# Designing a minibinder against a bacterial nucleotidyltransferase domain protein

The target was a nucleotidyltransferase domain protein from bacteria.

Target sequence: MIFINTYMRLKSNKEISRLIKQHITLFENFNYVYLFGSLLDVNKVPNDIDILLIYSERSDNIIHDLNFICSILEKECGLPVDFTVLSIEEERETNFLTRISSSYLKLK

Starting binder sequence: MEEELLEIARELRKLGKEEFLKEIRDFIEKYGTDEVKEKIVEIFREVKKSKLSPRTKFFIFRIAFRSLKEKVEQ

Folding the sequences together gives this model.
């Protein structure tokens, strides 16, 4: 019955934000971490968790780090995780934060 | 090796990343020894093994490629 399934909710953006912050030390090689995208739109059912990662220096272990972070967060949050990864310079050149300015949460 | 370079091009076109594909092609034109091309393919293979999303794979591949590019251009 559709009405009963409506009460079975995915985790809220507040719960997802809290879960990510509990693991914030896993993001030590990134200067800034933001949550954005459809998860933050109250009118949408999110299909994934969009995370923006901004770094100043490249990490030699980025593939391993992101695989590990992804596995933990997908298990705990119940949604696929999708990373956008920019250097500080690339964020400035694209104005990515400005383009999403009404629809993000800074996590660190 | 040549088949995998073509595969990289096809994957980047699927993602709409033509400007980055041009960056790779220009780099290979200028510096593309067999050793350099094999290093590009090795990055692709490592990224391909990951279970990350196609979008995440693009960003990781770009980071690794630009690291290689910097080392070669020194």
């Amino acid at each position: 019955m559709i009405f009963i399934n409506t009460y079975m909710r995915l985790k809220s953006n507040k719960e997802i934000s809290r879960l990510i912050k509990q693991h914030i030390t896993l993001f030590e090689n990134f200067n800034y971490v933001y949550l954005f995208g459809s998860l933050l739109d109250v009118n949408k059912v999110p299909n994934d968790i969009d995370i923006l990662l901004i770094y100043s220096e490249r990490s030699d272990n980025i593939i391993h780090d992101l695989n590990f972070i992804c596995s933990i967060l997908e298990k705990e949050c119940g949604l696929p995780v999708d990373f956008t990864v920019l250097s500080i310079e690339e964020e400035r050149e694209t104005n990515f934060l400005t383009r999403i300015s009404s629809s993000y949460l800074k996590l660190k | 090796m040549e088949e995998e370079l073509l595969e990289i091009a096809r994957e980047l076109r699927k993602l709409g990343k033509e400007e980055f594909l041009k960056e790779i092609r220009d780099f290979i034109e200028k510096y593309g020894t067999d050793e350099v091309k094999e290093k590009i393919v090795e990055i692709f293979r490592e990224v391909k093994k990951s279970k990350l999303s196609p979008r995440t794979k693009f960003f990781i591949f770009r980071i690794a490629f630009r690291s290689l590019k910097e080392k070669v251009e020194q």

All structures and outcomes described here were predicted by a model, and none was measured in an experiment.

## 1. Arg62Met and Arg66Tyr

The first variant replaced two arginines in the binder's fourth helix, both of which formed salt bridges with target Glu90. It was expected to be a much weaker binder than the starting design, which remained the parent.

Met62 only grazed Glu90, and Tyr66 lay against target Arg58 instead. Leaving the glutamate without its positive partners probably explained the loss, though the share due to each swap was unknown.

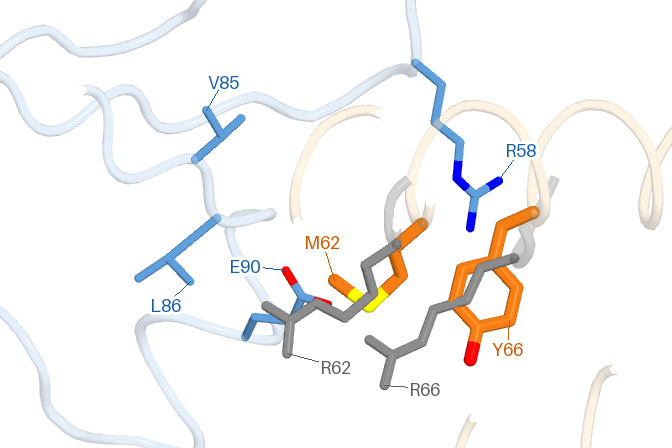
Arg62Met and Arg66Tyr near target Arg58, Val85, Leu86 and Glu90, with old side chains in gray, new ones in orange and target residues in blue. In every panel, a dashed line is a polar contact in that particular model; the description keeps to bonds found in a majority of the models.

## 2. Ser50Thr

Binder Ser50, in the loop between the third and fourth helices, made only glancing contact with target Ile63 and Asn67. Swapping it for threonine was predicted to strengthen binding, and this variant became the parent.

Thr50 rested on target Asn67. Elsewhere, binder Val47 met target Ile63, while binder Ile60 and Ile63 reached target Ile62. The added methyl group may have filled a small gap and helped the neighboring helices settle against the target.

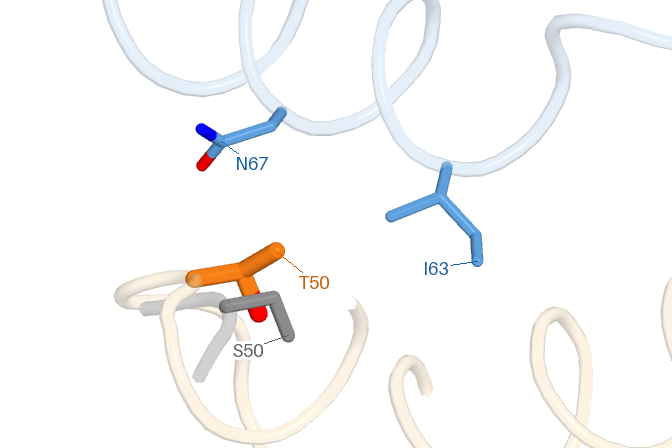
Ser50Thr beside target Ile63 and Asn67.

## 3. Phe59Tyr and Ser67Tyr

Two tyrosines went into the fourth helix, where Phe59 had covered target Thr84 and Val85 and Ser67 had scarcely reached target Arg58. The predicted effect was negative, so neither swap was kept.

Tyr59 retained the phenylalanine's partners. Tyr67 leaned on Arg58 and hydrogen-bonded to target Asp60, and binder Arg55 gained a salt bridge with target Asp82. These added contacts did not explain the decline.

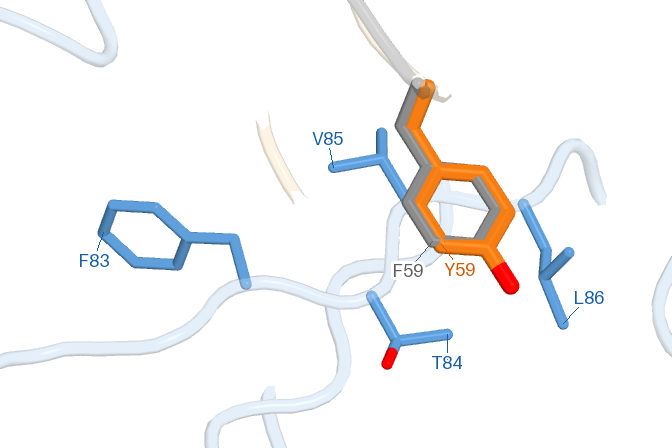
Phe59Tyr with target Phe83, Thr84, Val85 and Leu86.

## 4. Ser67Tyr

Next, tyrosine replaced only Ser67, the small binder residue at the edge of target Arg58. By the model, this variant was less likely to bind than the parent, and it was dropped.

The ring again lay against Arg58, and binder Arg55 paired with target Asp50, but binder Ile60 lost contact with target Ile62. In this parent, the bulky ring may have disturbed how the helix sat on the target.

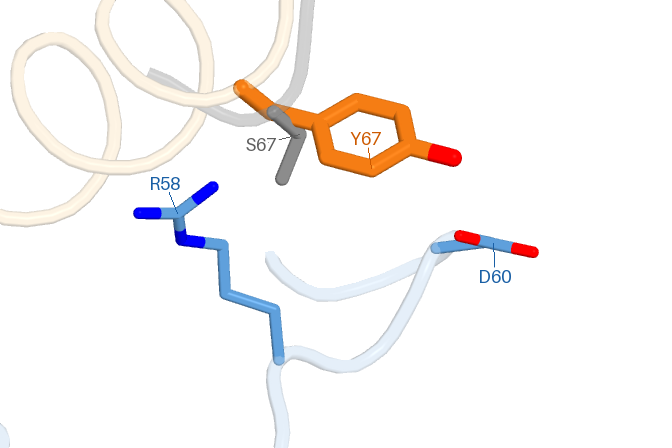
Ser67Tyr next to target Arg58 and Asp60.

## 5. Lys51Ala and Glu70Asp

This variant shortened loop residue Lys51, which brushed target Asn67, and fourth-helix residue Glu70, which formed a salt bridge with target Arg58. Predicted binding was essentially unchanged, and the parent stayed.

Ala51 still brushed Asn67, Asp70 preserved the salt bridge, and binder Arg55 gained packing against target Thr84. The lysine side chain apparently contributed little, and either acid seemed able to reach Arg58.

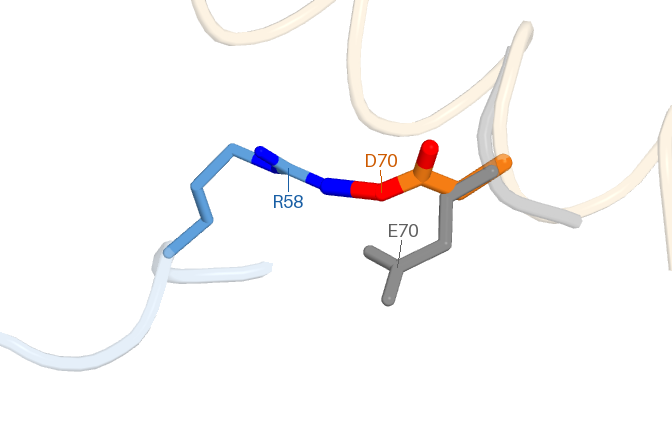
Glu70Asp and target Arg58.

## 6. Phe59Tyr

Here the only change was a hydroxyl added to binder Phe59, which lay across Thr84 and Val85 in a target strand. The swap was computed to be neutral and was not retained.

Tyr59 covered the same residues. Binder Arg55 exchanged its hydrogen bond to Thr84 for salt bridges with target Asp50 and Asp82. The aromatic ring common to both side chains probably supplied the useful contact.

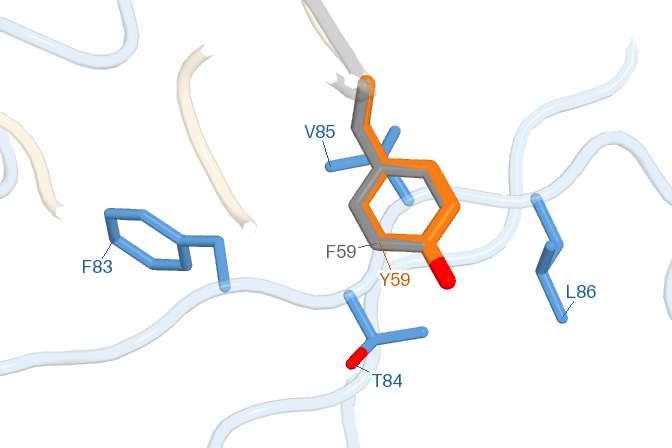
Phe59Tyr along target residues Phe83 to Leu86.

## 7. Ile60Ala and Ser67Tyr

Binder Ile60, in the fourth helix, pressed against target Ile62, Ile63 and Leu66. It was cut back to alanine, while Ser67, barely in reach of target Arg58, became tyrosine. The result was expected to be a stronger binder, and both swaps passed into the new parent.

Ala60 only skimmed the hydrophobic patch, whereas Tyr67 spread over target Arg58, Ser59 and Asp60. Binder Arg66 also came close to the similarly charged Arg58. Since Ser67Tyr alone had been unfavorable, the gain appeared to depend on Ile60Ala. Isoleucine may have been too bulky for the helix to seat comfortably.

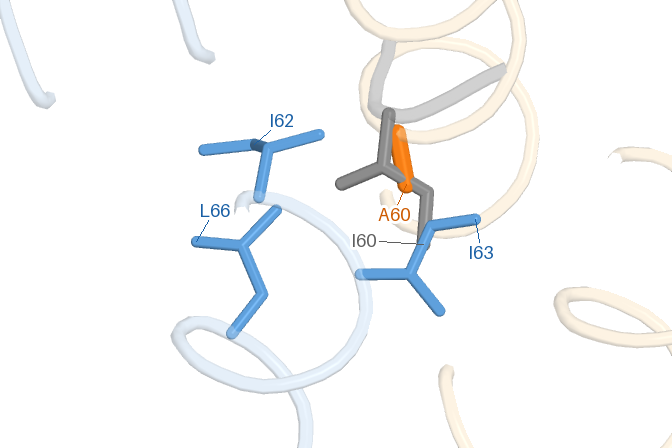
Ile60Ala facing target Ile62, Ile63 and Leu66.

## 8. Phe59Tyr

In the new parent, Phe59 still rested on target Thr84 and Val85, and it was again swapped for tyrosine. The model found binding about equally likely, so phenylalanine stayed.

The ring kept its contacts, while binder Arg55 gave up its hydrogen bond to Thr84 and paired with target Asp50. The hydroxyl seemed to offer no net benefit.

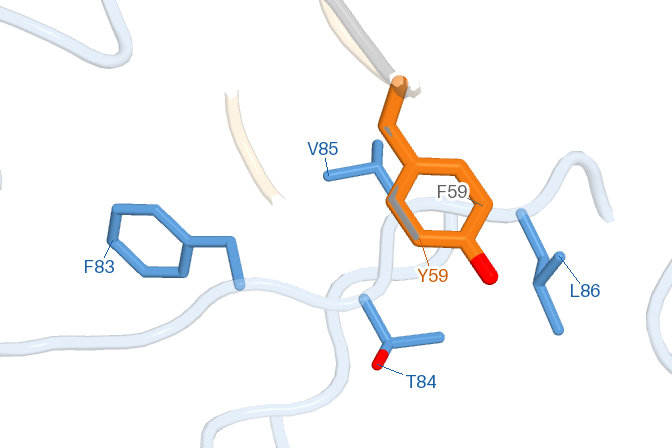
Phe59Tyr beside target Thr84 and Val85, flanked by Phe83 and Leu86.

## 9. Lys69Arg

Lys69, in the binder's fourth helix, had no lasting contact with the target. Changing it to arginine had a negligible predicted effect, and the parent was retained.

Arg69 found no steady partner either. A swap that preserved charge away from the interface presumably had little to alter.

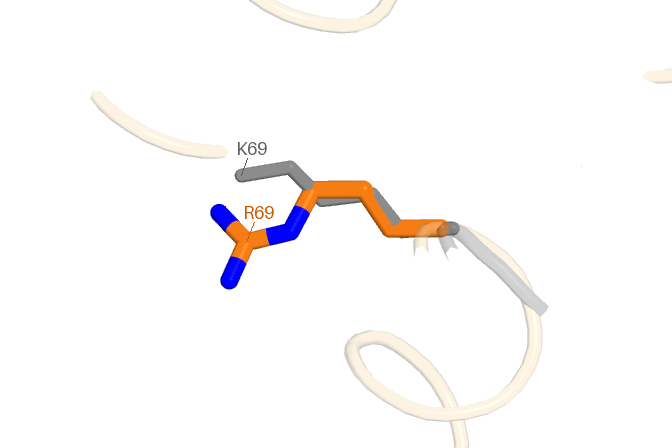
Lys69Arg, with no target residue near enough to be drawn.

## 10. Lys39Gln and Phe59Tyr

Glutamine replaced third-helix Lys39, which had no stable target contact, and tyrosine replaced Phe59 over target Thr84 and Val85. Together they were predicted to leave binding much as it was, and neither was carried forward.

Gln39 did not engage the target, and Tyr59 held the same strand contacts. Binder Arg55 again traded its hydrogen bond to Thr84 for a salt bridge with target Asp50. The charge at binder position 39 appeared dispensable.

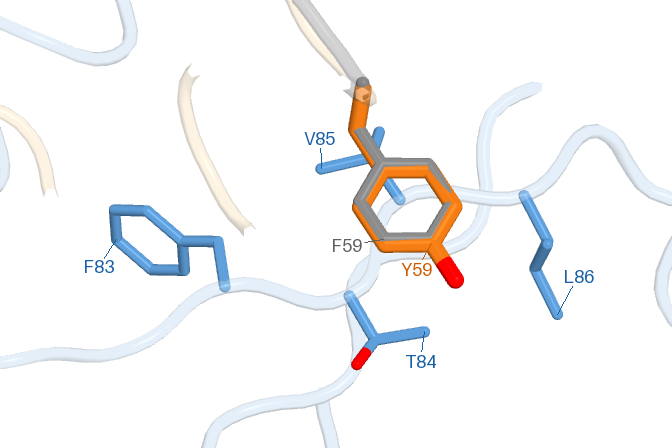
Phe59Tyr against the target stretch from Phe83 to Leu86.

## 11. Phe59Tyr and Lys69Arg

This variant combined swaps at binder Phe59, which contacted target Thr84 and Val85, and Lys69, which lacked a regular partner. It was expected to bind about as well as the parent and did not replace it.

Tyr59 stayed on the strand, Arg69 remained unengaged, and binder Arg55 made the same switch from Thr84 to target Asp50. Two individually neutral swaps showed no sign of cooperating.

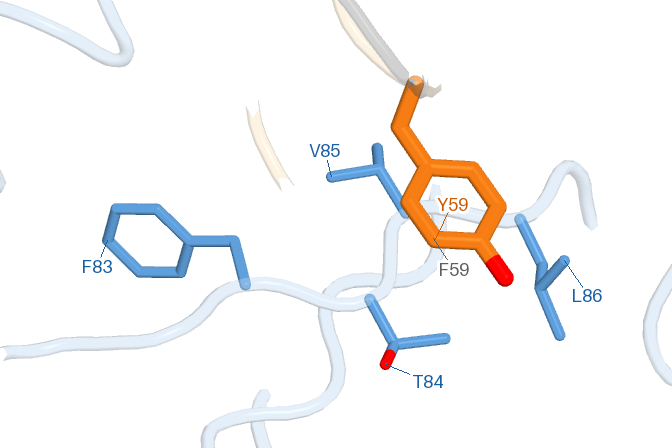
Target Phe83, Thr84, Val85 and Leu86 around the Phe59Tyr swap.

## 12. Thr50Ile and Tyr67Arg

Loop residue Thr50, which sat against target Asn67, became isoleucine. Binder Tyr67, which covered target Arg58, Ser59 and Asp60, became arginine. The pair was computed to be unfavorable and was discarded.

Ile50 still met Asn67. Arg67 lay against Arg58 and Asp60, and both it and binder Lys71 formed salt bridges with Asp60, so the contacts gave no clear cause. Isoleucine may have suited the polar asparagine poorly, or another positive charge near Arg58 may have been costly, but the swaps were not tested separately.

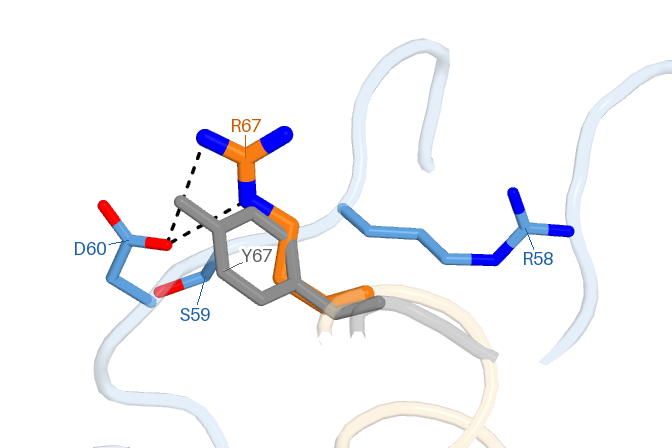
Tyr67Arg near target Arg58, Ser59 and Asp60.

## 13. Ala60Val

Binder Ala60, in light contact with target Ile62, Ile63 and Leu66, was enlarged to valine. This was predicted to weaken binding, and alanine was kept.

Val60 engaged that patch more fully, but binder Leu52 lost its contact with Leu66. As with the original isoleucine, a branched side chain here may have crowded the interface. Alanine's greater tendency to form helices could also have mattered.

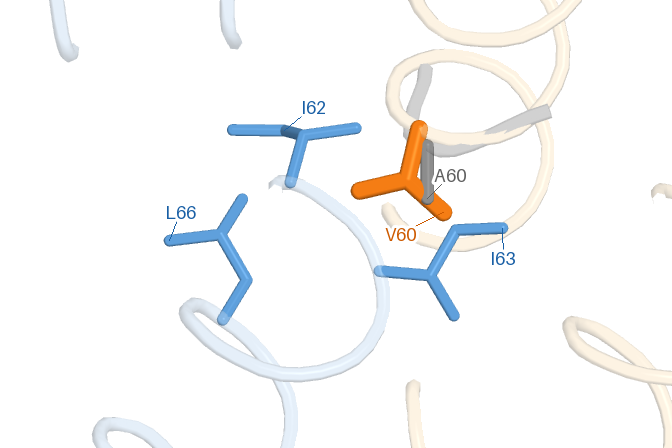
Ala60Val opposite target Ile62, Ile63 and Leu66.

## 14. Leu52Tyr and Phe59Tyr

Tyrosines replaced loop residue Leu52, nestled against target Leu66, Asn67 and Cys70, and binder Phe59, on target Thr84 and Val85. The predicted effect was strongly negative, and the parent stood.

The model could not place this binder reliably, so no new contacts could be described. Phe59Tyr alone had been neutral in the same parent, which pointed to Leu52Tyr. A large ring with a polar tip probably did not fit the leucine's site.

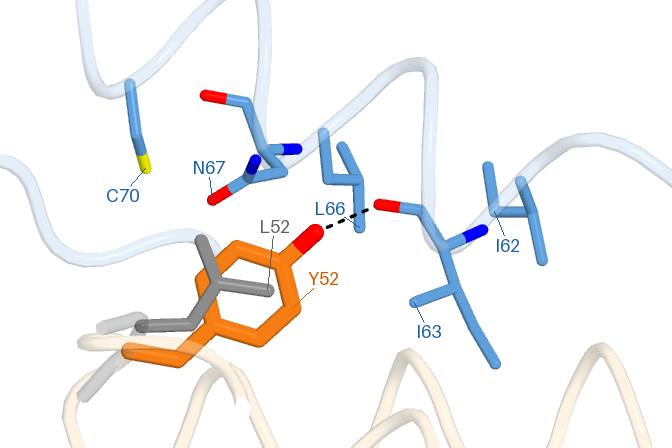
Leu52Tyr with target Ile62, Ile63, Leu66, Asn67 and Cys70.

## 15. Ile43Leu and Glu46Arg

Both swaps fell in the binder's third helix, where Ile43 and Glu46 made marginal contact with target Ile63. By the model, the variant was about as likely to bind as the parent, and it was not adopted.

Leu43 remained peripheral, while Arg46 settled against that target isoleucine. Tolerance of a charge reversal suggested that no important charge pairing involved binder position 46.

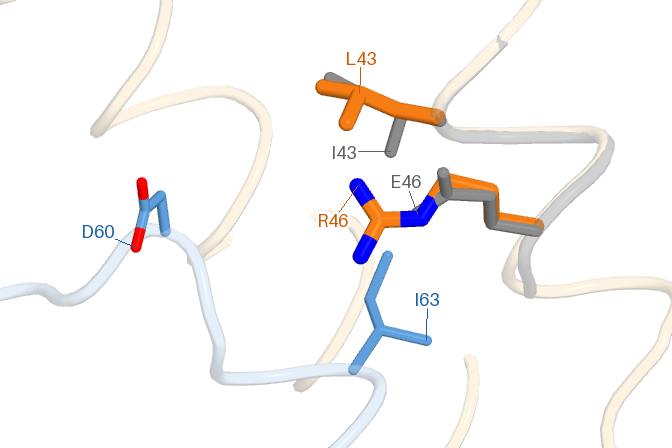
Ile43Leu and Glu46Arg near target Asp60 and Ile63.

## 16. Ile63Asp

The binder's own Ile63, in the fourth helix, contacted target Tyr55, Arg58, Ile62 and Val85. Replacing it with aspartate was computed to be neither favorable nor unfavorable, so isoleucine remained.

Asp63 stayed against Tyr55 and Ile62, adding a hydrogen bond to Tyr55 and a salt bridge with Arg58. Binder Arg62 hydrogen-bonded to the Val85 backbone, and binder Arg55 switched from target Thr84 to Asp50. The new polar interactions plausibly offset the lost hydrophobic contact.

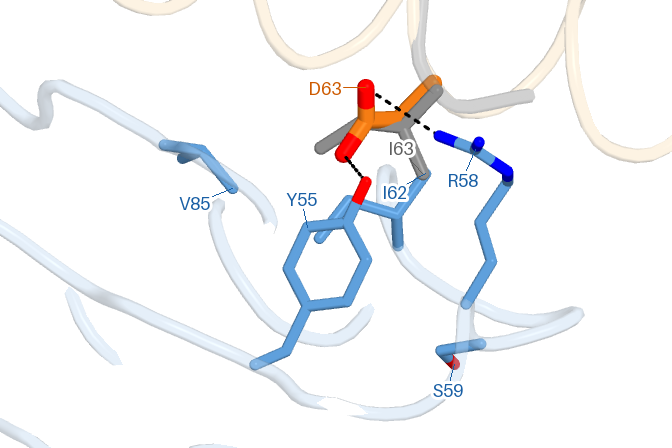
Ile63Asp among target Tyr55, Arg58, Ser59, Ile62 and Val85.

## 17. Tyr67Ser

Binder Tyr67, lying across target Arg58, Ser59 and Asp60, was returned to serine. Predicted binding hardly moved, and the parent kept its tyrosine.

Ser67 only grazed Arg58. Binder Arg66 lost both its packing and its close like-charge approach to Arg58, and binder Arg55 lost its hydrogen bond to target Thr84. Relief of repulsion may have balanced the lost contacts. With the tyrosine dispensable, Ile60Ala was the likely source of the gain in variant 7.

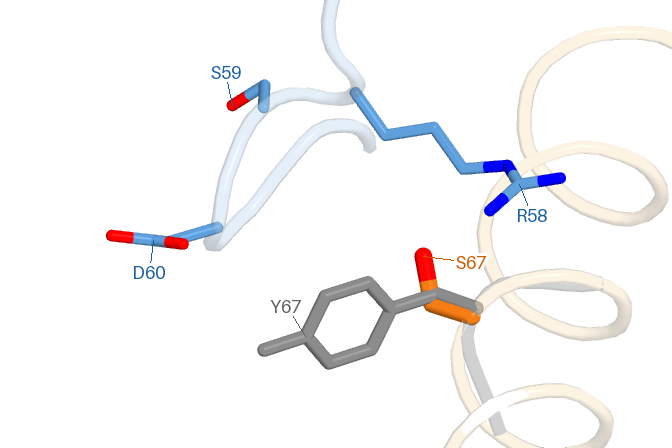
Tyr67Ser beside target Arg58, Ser59 and Asp60.

## The final design and what the predictions favored

The best design was variant 7, which carried Ser50Thr, Ile60Ala and Ser67Tyr. It had a confidently modelled interface and was expected to be a much stronger binder than the starting design.

Final binder sequence: MEEELLEIARELRKLGKEEFLKEIRDFIEKYGTDEVKEKIVEIFREVKKTKLSPRTKFFAFRIAFRYLKEKVEQ

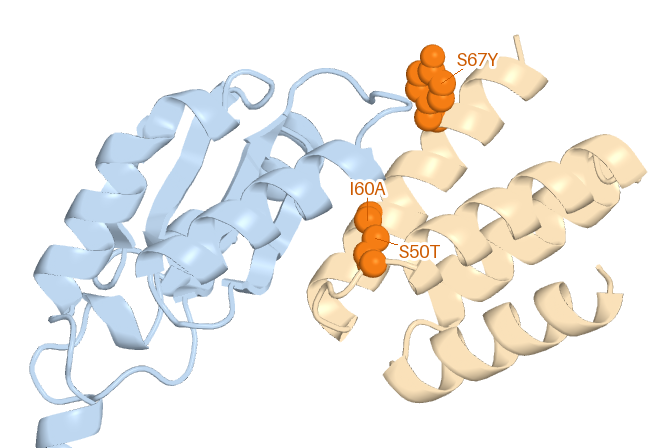
The final complex, with the target in pale blue, the binder in pale orange and side chains that differ from the start as orange spheres.

Against the target helix running through Ile62 to Cys70, the predictions favored careful sizing: threonine at binder position 50, leucine at 52 and a small alanine at 60. Along the target strand, binder Ser53, Arg55 and Thr56 supplied hydrogen bonds to Asp82, Phe83 and Thr84, although they were never varied. Either phenylalanine or tyrosine served at binder position 59.

The favored designs also matched charges, with binder Arg62 and Arg66 facing target Glu90 and an acid at binder position 70 facing target Arg58. Binder position 63 accepted isoleucine or aspartate, and position 67 accepted serine or tyrosine once Ala60 was present.

The binder changes that the predictions argued against were replacing Arg62 and Arg66 together, tyrosine at 52, valine or isoleucine at 60, Tyr67 alongside Ile60, and Ile50 combined with Arg67.